# Fitting a minibinder to a leucine-rich helix

How can a binder cover a greasy helix while accommodating the charges around it? This site on the response regulator receiver protein from Crinalium epipsammum presents leucines and an isoleucine, bordered by lysine, arginine and loops with exposed backbone groups. A 76-residue minibinder meets it with two helices and a loop. All structures and binding effects described here are computed predictions, not measurements.

Target sequence: MCETSRKKWLLEKLTALIEQKPLEKILIIDDDPTARYLLKTLLLNKGHTIVEATSGEEGIRKVYEEKPQLIFLDIVMPNLNGFQVIEYLKSDPATKDIPVVINTSKILEQSEKEYLESRALTIIAKYYSSTDMMNNIIDETLRKVCL

Starting binder: NPSSEEDAEDREILRKFRMARRMLRRRAEEIRRRGASPARRRRLARMIRIFRRLLRIAIADPELSEEVRRLLRELQ

Structure prediction before any mutation:
Amino acid sequence: MCETSRKKWLLEKLTALIEQKPLEKILIIDDDPTARYLLKTLLLNKGHTIVEATSGEEGIRKVYEEKPQLIFLDIVMPNLNGFQVIEYLKSDPATKDIPVVINTSKILEQSEKEYLESRALTIIAKYYSSTDMMNNIIDETLRKVCL
Amino acid sequence: NPSSEEDAEDREILRKFRMARRMLRRRAEEIRRRGASPARRRRLARMIRIFRRLLRIAIADPELSEEVRRLLRELQ
């Protein structure tokens, strides 16, 4: 729908459904297993295949291996952090068009926020307290990317 | 003929929706008869949700012919 005509998009999705192939892949890049679990449960039962990466390096590798349609990316990670990951992905023509959602507990300085907003689809703060609020944010995010 | 190609594409979309519905019904019946793991049940539920979402999108698409959209509403 976002990259092709709607009729072609429908035919592709229906064919994948009939052949029982994964229809949409969402990659979660976060070294915190609790954060990955929570985000995964919010995405469960929305019709997507979830792929996880536990580091920035693994995340980049999996972008090329799995070809996800959407990436959730944490900023605070050891070694290769989320700033470095999004810069890498946006510099490569093969990956720059994949929407990236920042999902982080880091309190962003204004310059950091501006940097990420110019590259990411949106920024989600991990400290939201209610499941209903997070579900609404996730649903709106998925609608923005036709997922 | 552009109109003929659009009609063919619309009919192909309808055909695939009917195929997908038949496949999902067959799997649901198999699960009722033979049972299935929780993971297999969750996969079927996910596939049904995907089917229903795609159906809503197609029914609402003004570029599909009204005849095809009417027939798709019968699959709901």

Each mutant is compared with the working design, the best so far, which is initially the starting binder. Residues belong to the binder unless marked as the target's.

## p.Met23Val

Problem. Met23, in helix 1, rests against target Ile18. Does valine make the binder stickier in the model?

Solution. No, it is predicted to be about equally sticky. Val23 keeps that contact and also touches target Gln20, so a shorter hydrophobic side chain seems sufficient.

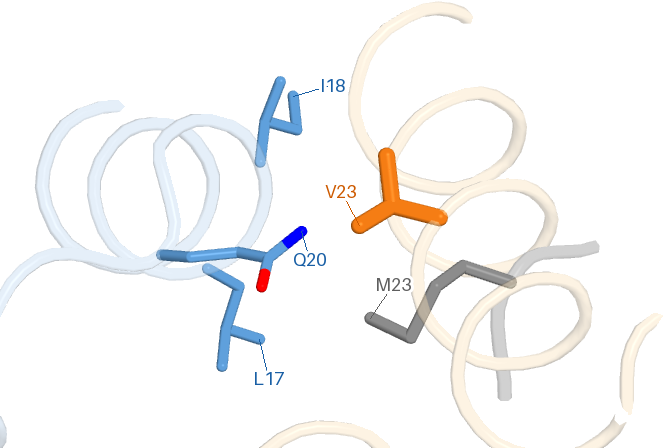
p.Met23Val beside target Leu17, Ile18 and Gln20, with the old side chain gray, the new one orange and target residues blue. Here and below, any dashes link polar atoms that lie close in one sampled model; the text goes by what most predictions agree on, which may be fewer bonds.

## p.Met19Pro

Problem. Met19, in helix 1, also leans on target Ile18. How does proline affect the computed favorability of binding?

Solution. Predicted favorability drops sharply, and no reliable binding arrangement emerges. Proline lacks the backbone NH needed for helical hydrogen bonding and probably distorts helix 1.

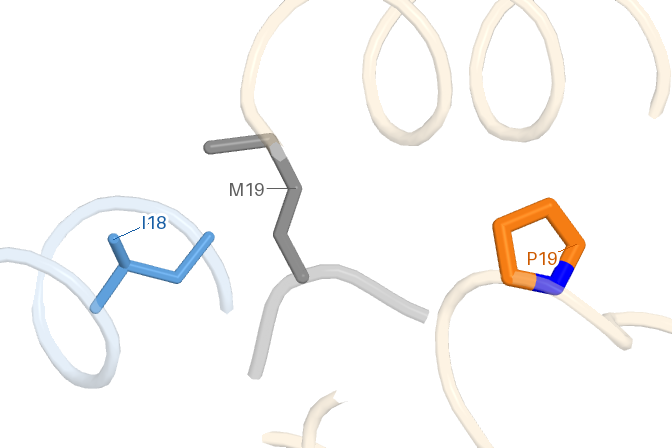
p.Met19Pro overlaid on the earlier pose, beside target Ile18.

## p.Glu63Met

Problem. Loop residue Glu63 hydrogen-bonds through its backbone to target Lys7. Is the methionine mutant expected to outperform the working design?

Solution. No, they are predicted to perform alike. The bond survives, presumably because it needs no particular side chain, although Arg49, Ile50 and Ala58 lose packing contacts.

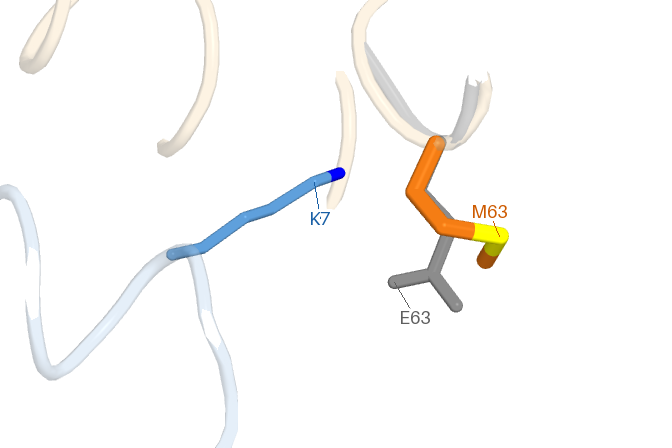
p.Glu63Met near target Lys7, with the old binder overlaid on the new pose.

## p.Phe17Leu, p.Phe51Leu and p.Asp61Glu

Problem. Phe17 (helix 1) touches target Leu14, Phe51 (helix 2) touches target Leu17, and Asp61 (loop) forms a salt bridge with target Arg6. On a budget reserved for predicted improvements, do two leucines and a glutamate qualify?

Solution. They do not; predicted binding is flat. All three still touch their partners, but the salt bridge disappears, as does Arg43's hydrogen bond. Meanwhile, Glu9 gains a salt bridge to target Lys7 and helix 1 adds packing. Gains and losses may cancel.

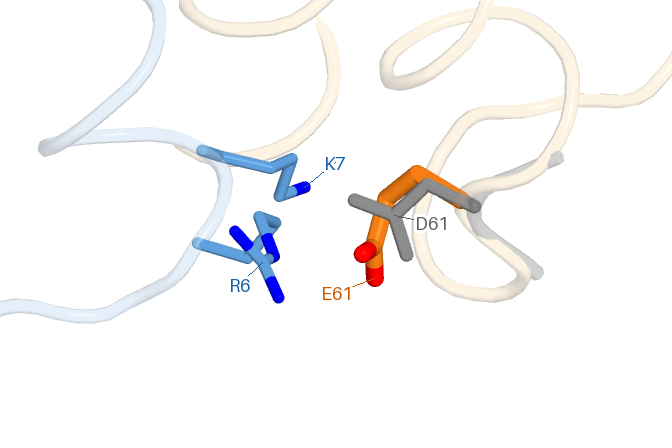
p.Asp61Glu near target Arg6 and Lys7, with the old binder overlaid on the new pose.

## p.Arg46Phe

Problem. Arg46, in helix 2, hydrogen-bonds to the backbone of target His48. Is the phenylalanine mutant predicted to bind more tightly?

Solution. No, about as tightly in the model. Phe46 lies against target Leu44 instead, apparently trading a polar contact for a nonpolar one of similar worth.

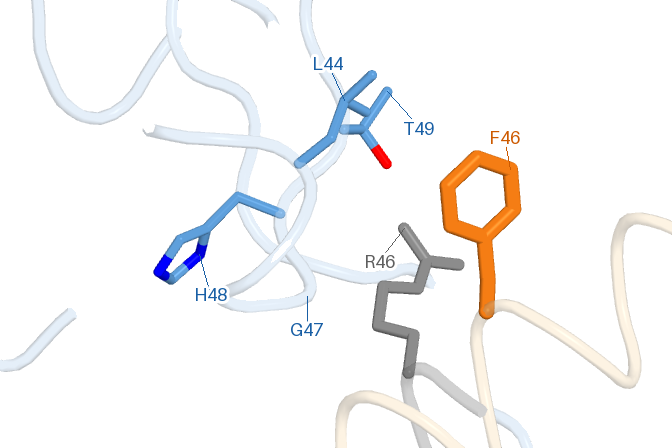
p.Arg46Phe with target Leu44, Gly47, His48 and Thr49.

## p.Phe17Val

Problem. Phe17 sets its ring against target Leu14. Would the valine mutant be expected to outcompete the working design?

Solution. Plausibly not; the predictions are evenly matched. Val17 still reaches target Leu14, and Ile57 gains contact with target Leu10. In this background, the ring appears dispensable.

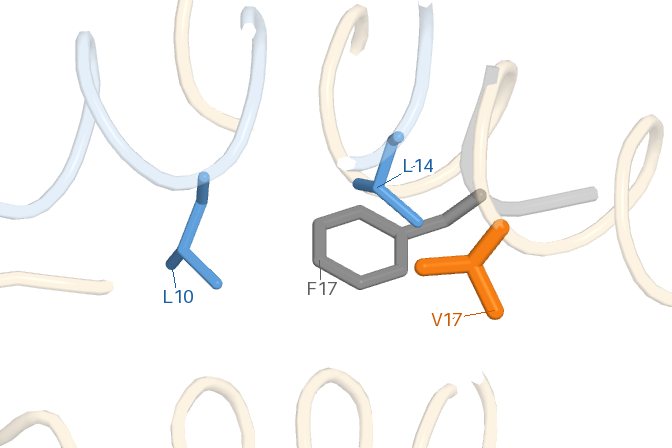
p.Phe17Val with target Leu10 and Leu14.

## p.Glu9Gln, p.Glu12Met and p.Ala58Val

Problem. Glu9 and Glu12 (helix 1) and Ala58 (helix 2) touch target Lys7, Leu11 and Leu10, respectively. Do glutamine, methionine and valine make the modelled binder stickier?

Solution. No, it is predicted to be less sticky. Each keeps its partner, but Arg49 loses target Asn45, and Ile50 loses target Leu17 and Gly47. Removing negative charge near target lysines may hurt, or valine may nudge helix 2; these effects cannot be separated.

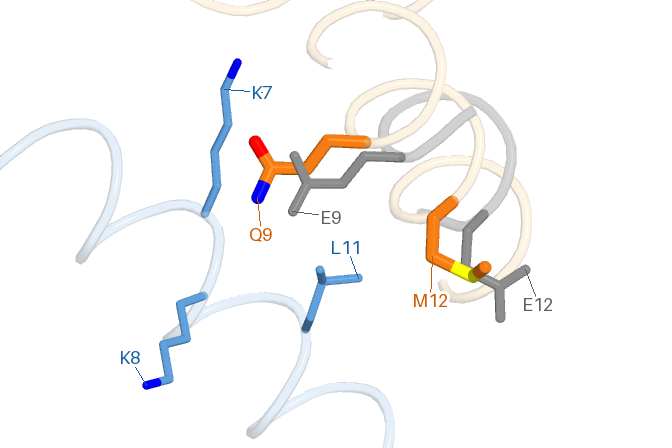
p.Glu9Gln and p.Glu12Met with target Lys7, Lys8 and Leu11.

## p.Phe51Tyr

Problem. Phe51 sits against target Leu17. How does tyrosine affect the predicted thermodynamics of binding?

Solution. Computed favorability is essentially unaffected. Tyr51 makes the same contact, suggesting that its hydroxyl is accommodated but adds little.

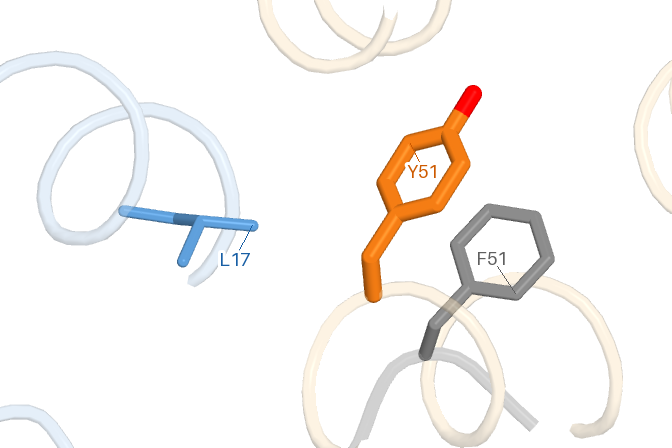
p.Phe51Tyr beside target Leu17.

## p.Phe51Ile, p.Ile57Tyr and p.Asp61Gln

Problem. Phe51 meets target Leu17, Ile57 (helix 2) meets target Arg6 and Trp9, and Asp61 pairs with that arginine. Is a mutant with isoleucine, tyrosine and glutamine expected to outperform the working design?

Solution. No, it is predicted to underperform. Ile51 keeps its contact, but Tyr57 retains only target Trp9, and Gln61 merely grazes target Arg6. The binder shifts, and Arg43 loses its hydrogen bond. A looser hold on target Arg6 may contribute, though no single mutation can be blamed.

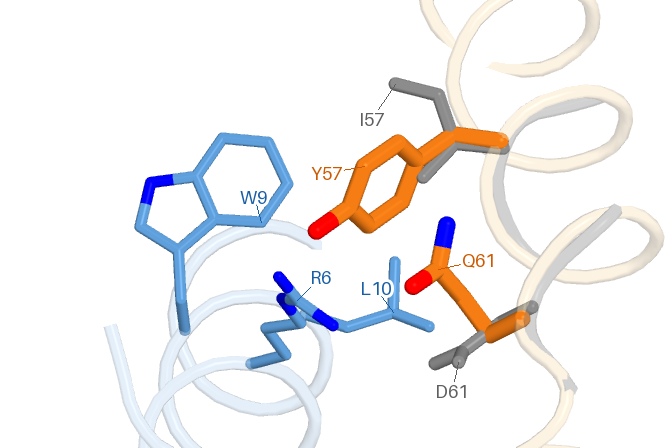
p.Ile57Tyr and p.Asp61Gln near target Arg6, Trp9 and Leu10, with the old binder overlaid on the new pose.

## p.Arg43Ile, p.Glu63Ile and p.Leu64Ile

Problem. Arg43 (helix 2) hydrogen-bonds to the backbone of target Gln20, while loop residues Glu63 and Leu64 contact target Lys7. If only predicted gains merit funding, does isoleucine at all three qualify?

Solution. It does not; computed binding stays level. Ile43 finds no lasting partner, Ile63 keeps the backbone bond and adds packing against target Lys7, and Ile64 only brushes the target. The lost contacts seem either minor or compensated.

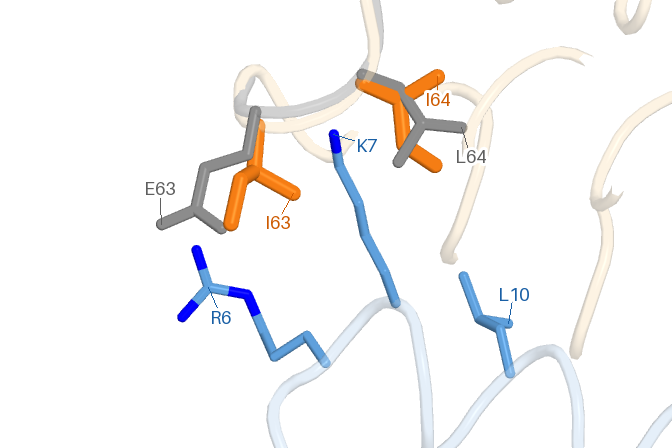
p.Glu63Ile and p.Leu64Ile near target Arg6, Lys7 and Leu10, with the old binder overlaid on the new pose.

## p.Met19Ala, p.Ile31Phe and p.Ile50Leu

Problem. Met19 touches target Ile18, Ile31 (helix 1) has no consistent target contact, and Ile50 (helix 2) touches target Leu17 and Gly47. Do alanine, phenylalanine and leucine tighten predicted binding?

Solution. Yes, predicted binding is far tighter, and this mutant becomes the working design. Ala19 still meets target Ile18, Phe31 has no steady partner there, and Leu50 only skims the target. Elsewhere, Met47 gains target Leu23, and Arg53 hydrogen-bonds to the backbone of target Lys46. Helix 2 may seat better, but the credit belongs to the three mutations together.

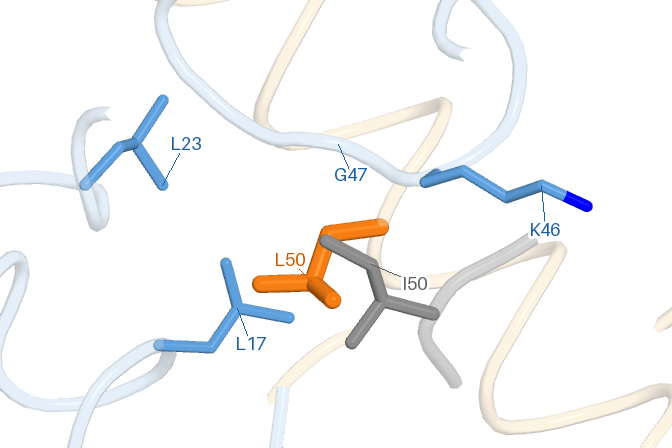
p.Ile50Leu with target Leu17, Leu23, Lys46 and Gly47.

## p.Glu9Arg

Problem. Glu9 now lies against target Lys7 and Leu11. Would the arginine mutant be expected to outcompete the working design?

Solution. No, it is predicted to lose by a wide margin. Arg9 keeps both contacts, but Arg46 and Met47 lose target Leu23, and Arg53 loses target Trp9. Positive charge beside target Lys7 is probably unfavorable. A preference for an acid would also fit the earlier setback involving Gln9.

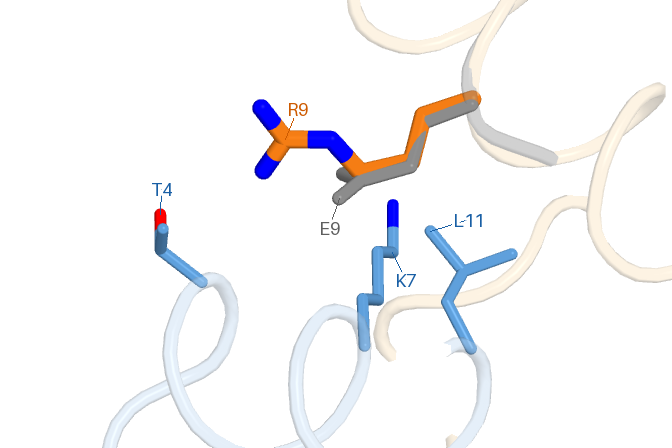
p.Glu9Arg near target Thr4, Lys7 and Leu11, with the old binder overlaid on the new pose.

## p.Glu12Asp, p.Phe17Tyr and p.Met23Phe

Problem. Along helix 1, Glu12 touches target Leu11, Phe17 touches target Leu14, and Met23 now touches target Leu17 and Gln20. Do aspartate, tyrosine and phenylalanine increase predicted stickiness?

Solution. No, the modelled binder is far less sticky, with no dependable pose from which to read contacts. Aspartate's poor helix propensity, a buried hydroxyl or crowding at position 23 could each contribute.

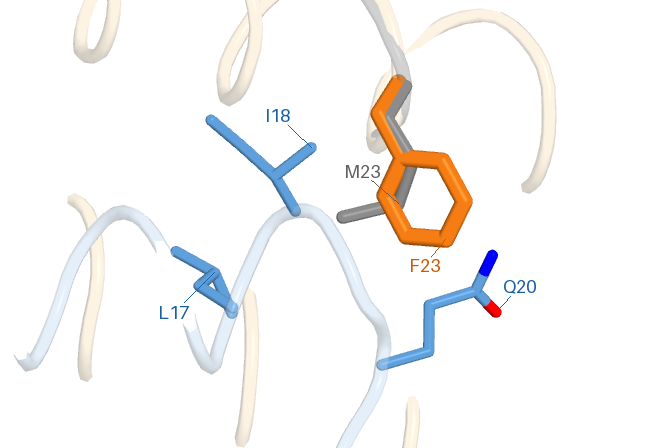
p.Met23Phe overlaid on the earlier pose, beside target Leu17, Ile18 and Gln20.

## p.Phe17Leu

Problem. Phe17 still rests on target Leu14. How does leucine alone affect the computed favorability of binding?

Solution. Predicted favorability falls steeply. The new leucine keeps the contact, but the binder moves: Arg43 and Met47 lose target Gln20, and Arg46 loses target Leu23, despite new packing elsewhere. The starting binder tolerates valine here, and leucine within a triple mutant, so the need for the ring apparently depends on the surrounding sequence.

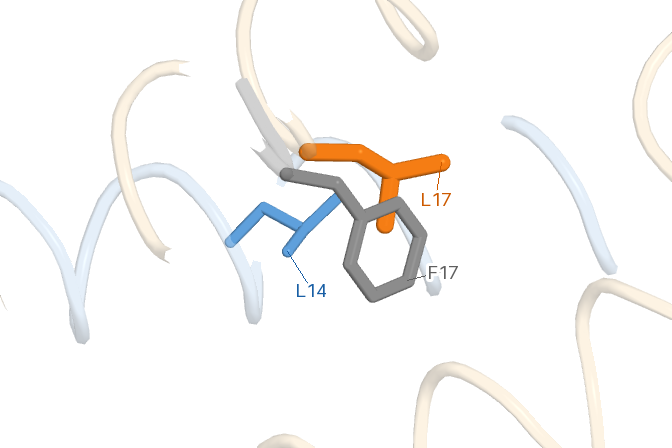
p.Phe17Leu near target Leu14, with the old binder overlaid on the new pose.

## p.Ser65Pro

Problem. Loop residue Ser65 makes no sustained contact with the target. Is the proline mutant expected to outperform the working design?

Solution. Yes, it is predicted to outperform, and the mutation is carried forward. Pro65 has no steady target contact either. Arg43 and Arg46 gain hydrogen bonds to the backbones of target Lys21 and His48, respectively, while Arg53 loses target Trp9. Local contacts do not explain the gain; proline may stiffen the loop in a useful shape.

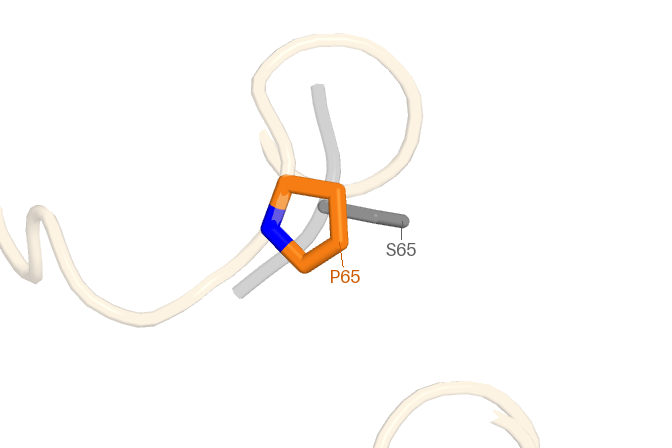
Close-up of p.Ser65Pro, with no target residue near enough to draw.

## p.Asp61Glu

Problem. Asp61 packs against target Arg6 and forms a salt bridge with it. With a budget only for predicted improvements, does glutamate qualify?

Solution. It qualifies; predicted binding goes up, and the mutation is kept. Glu61 retains the packing without the salt bridge, Ala58 gains target Leu10, and Arg46 loses its bond to target His48. The longer side chain may let the end of helix 2 settle. In the earlier triple mutant, the accompanying mutations or different background may mask this benefit.

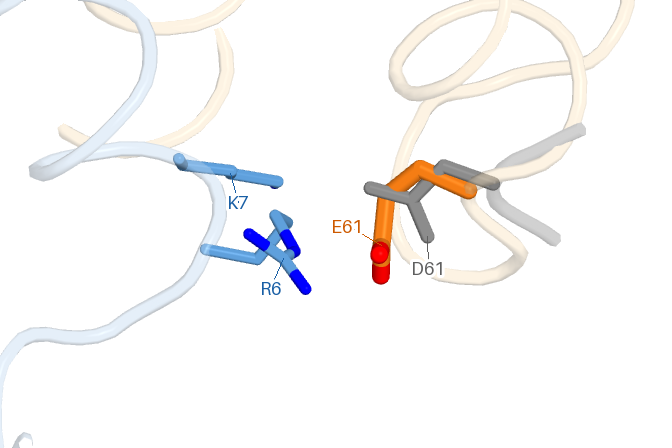
p.Asp61Glu with target Arg6 and Lys7.

## The final design and what the target asks of it

The best design carries p.Met19Ala, p.Ile31Phe, p.Ile50Leu, p.Asp61Glu and p.Ser65Pro. It is predicted to bind far better than the starting binder, with a confidently modelled interface.

Final sequence: NPSSEEDAEDREILRKFRAARRMLRRRAEEFRRRGASPARRRRLARMIRLFRRLLRIAIAEPELPEEVRRLLRELQ

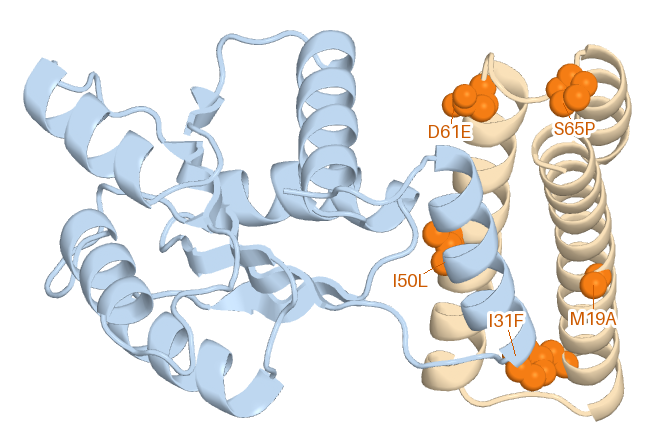
The final complex, with the target pale blue, the binder pale orange and side chains that differ from the start as orange spheres.

The predictions favor nonpolar cover for the target's helix. Ile13, Phe17, Ala19, Ala20 and Met23 on helix 1, with Met47, Phe51, Leu54, Ile57 and Ala58 on helix 2, surround target Trp9, Leu10, Leu11, Leu14, Leu17 and Ile18. In the improved background, position 17 prefers phenylalanine to leucine. Ala19, Phe31 and Leu50 are supported only as a set.

Around that core, the predictions favor acids near the target's positive charges: Glu9 and Asp10 by target Lys7, and Glu61 by target Arg6. Long basic side chains supply hydrogen bonds, from Lys16 to target Thr15 and from Arg27, Arg43 and Arg53 to the target's loops. Proline suits loop position 65.

The predictions argue against proline at helical position 19, arginine at position 9, and assuming that a mutation tolerated in one background stays harmless in the next.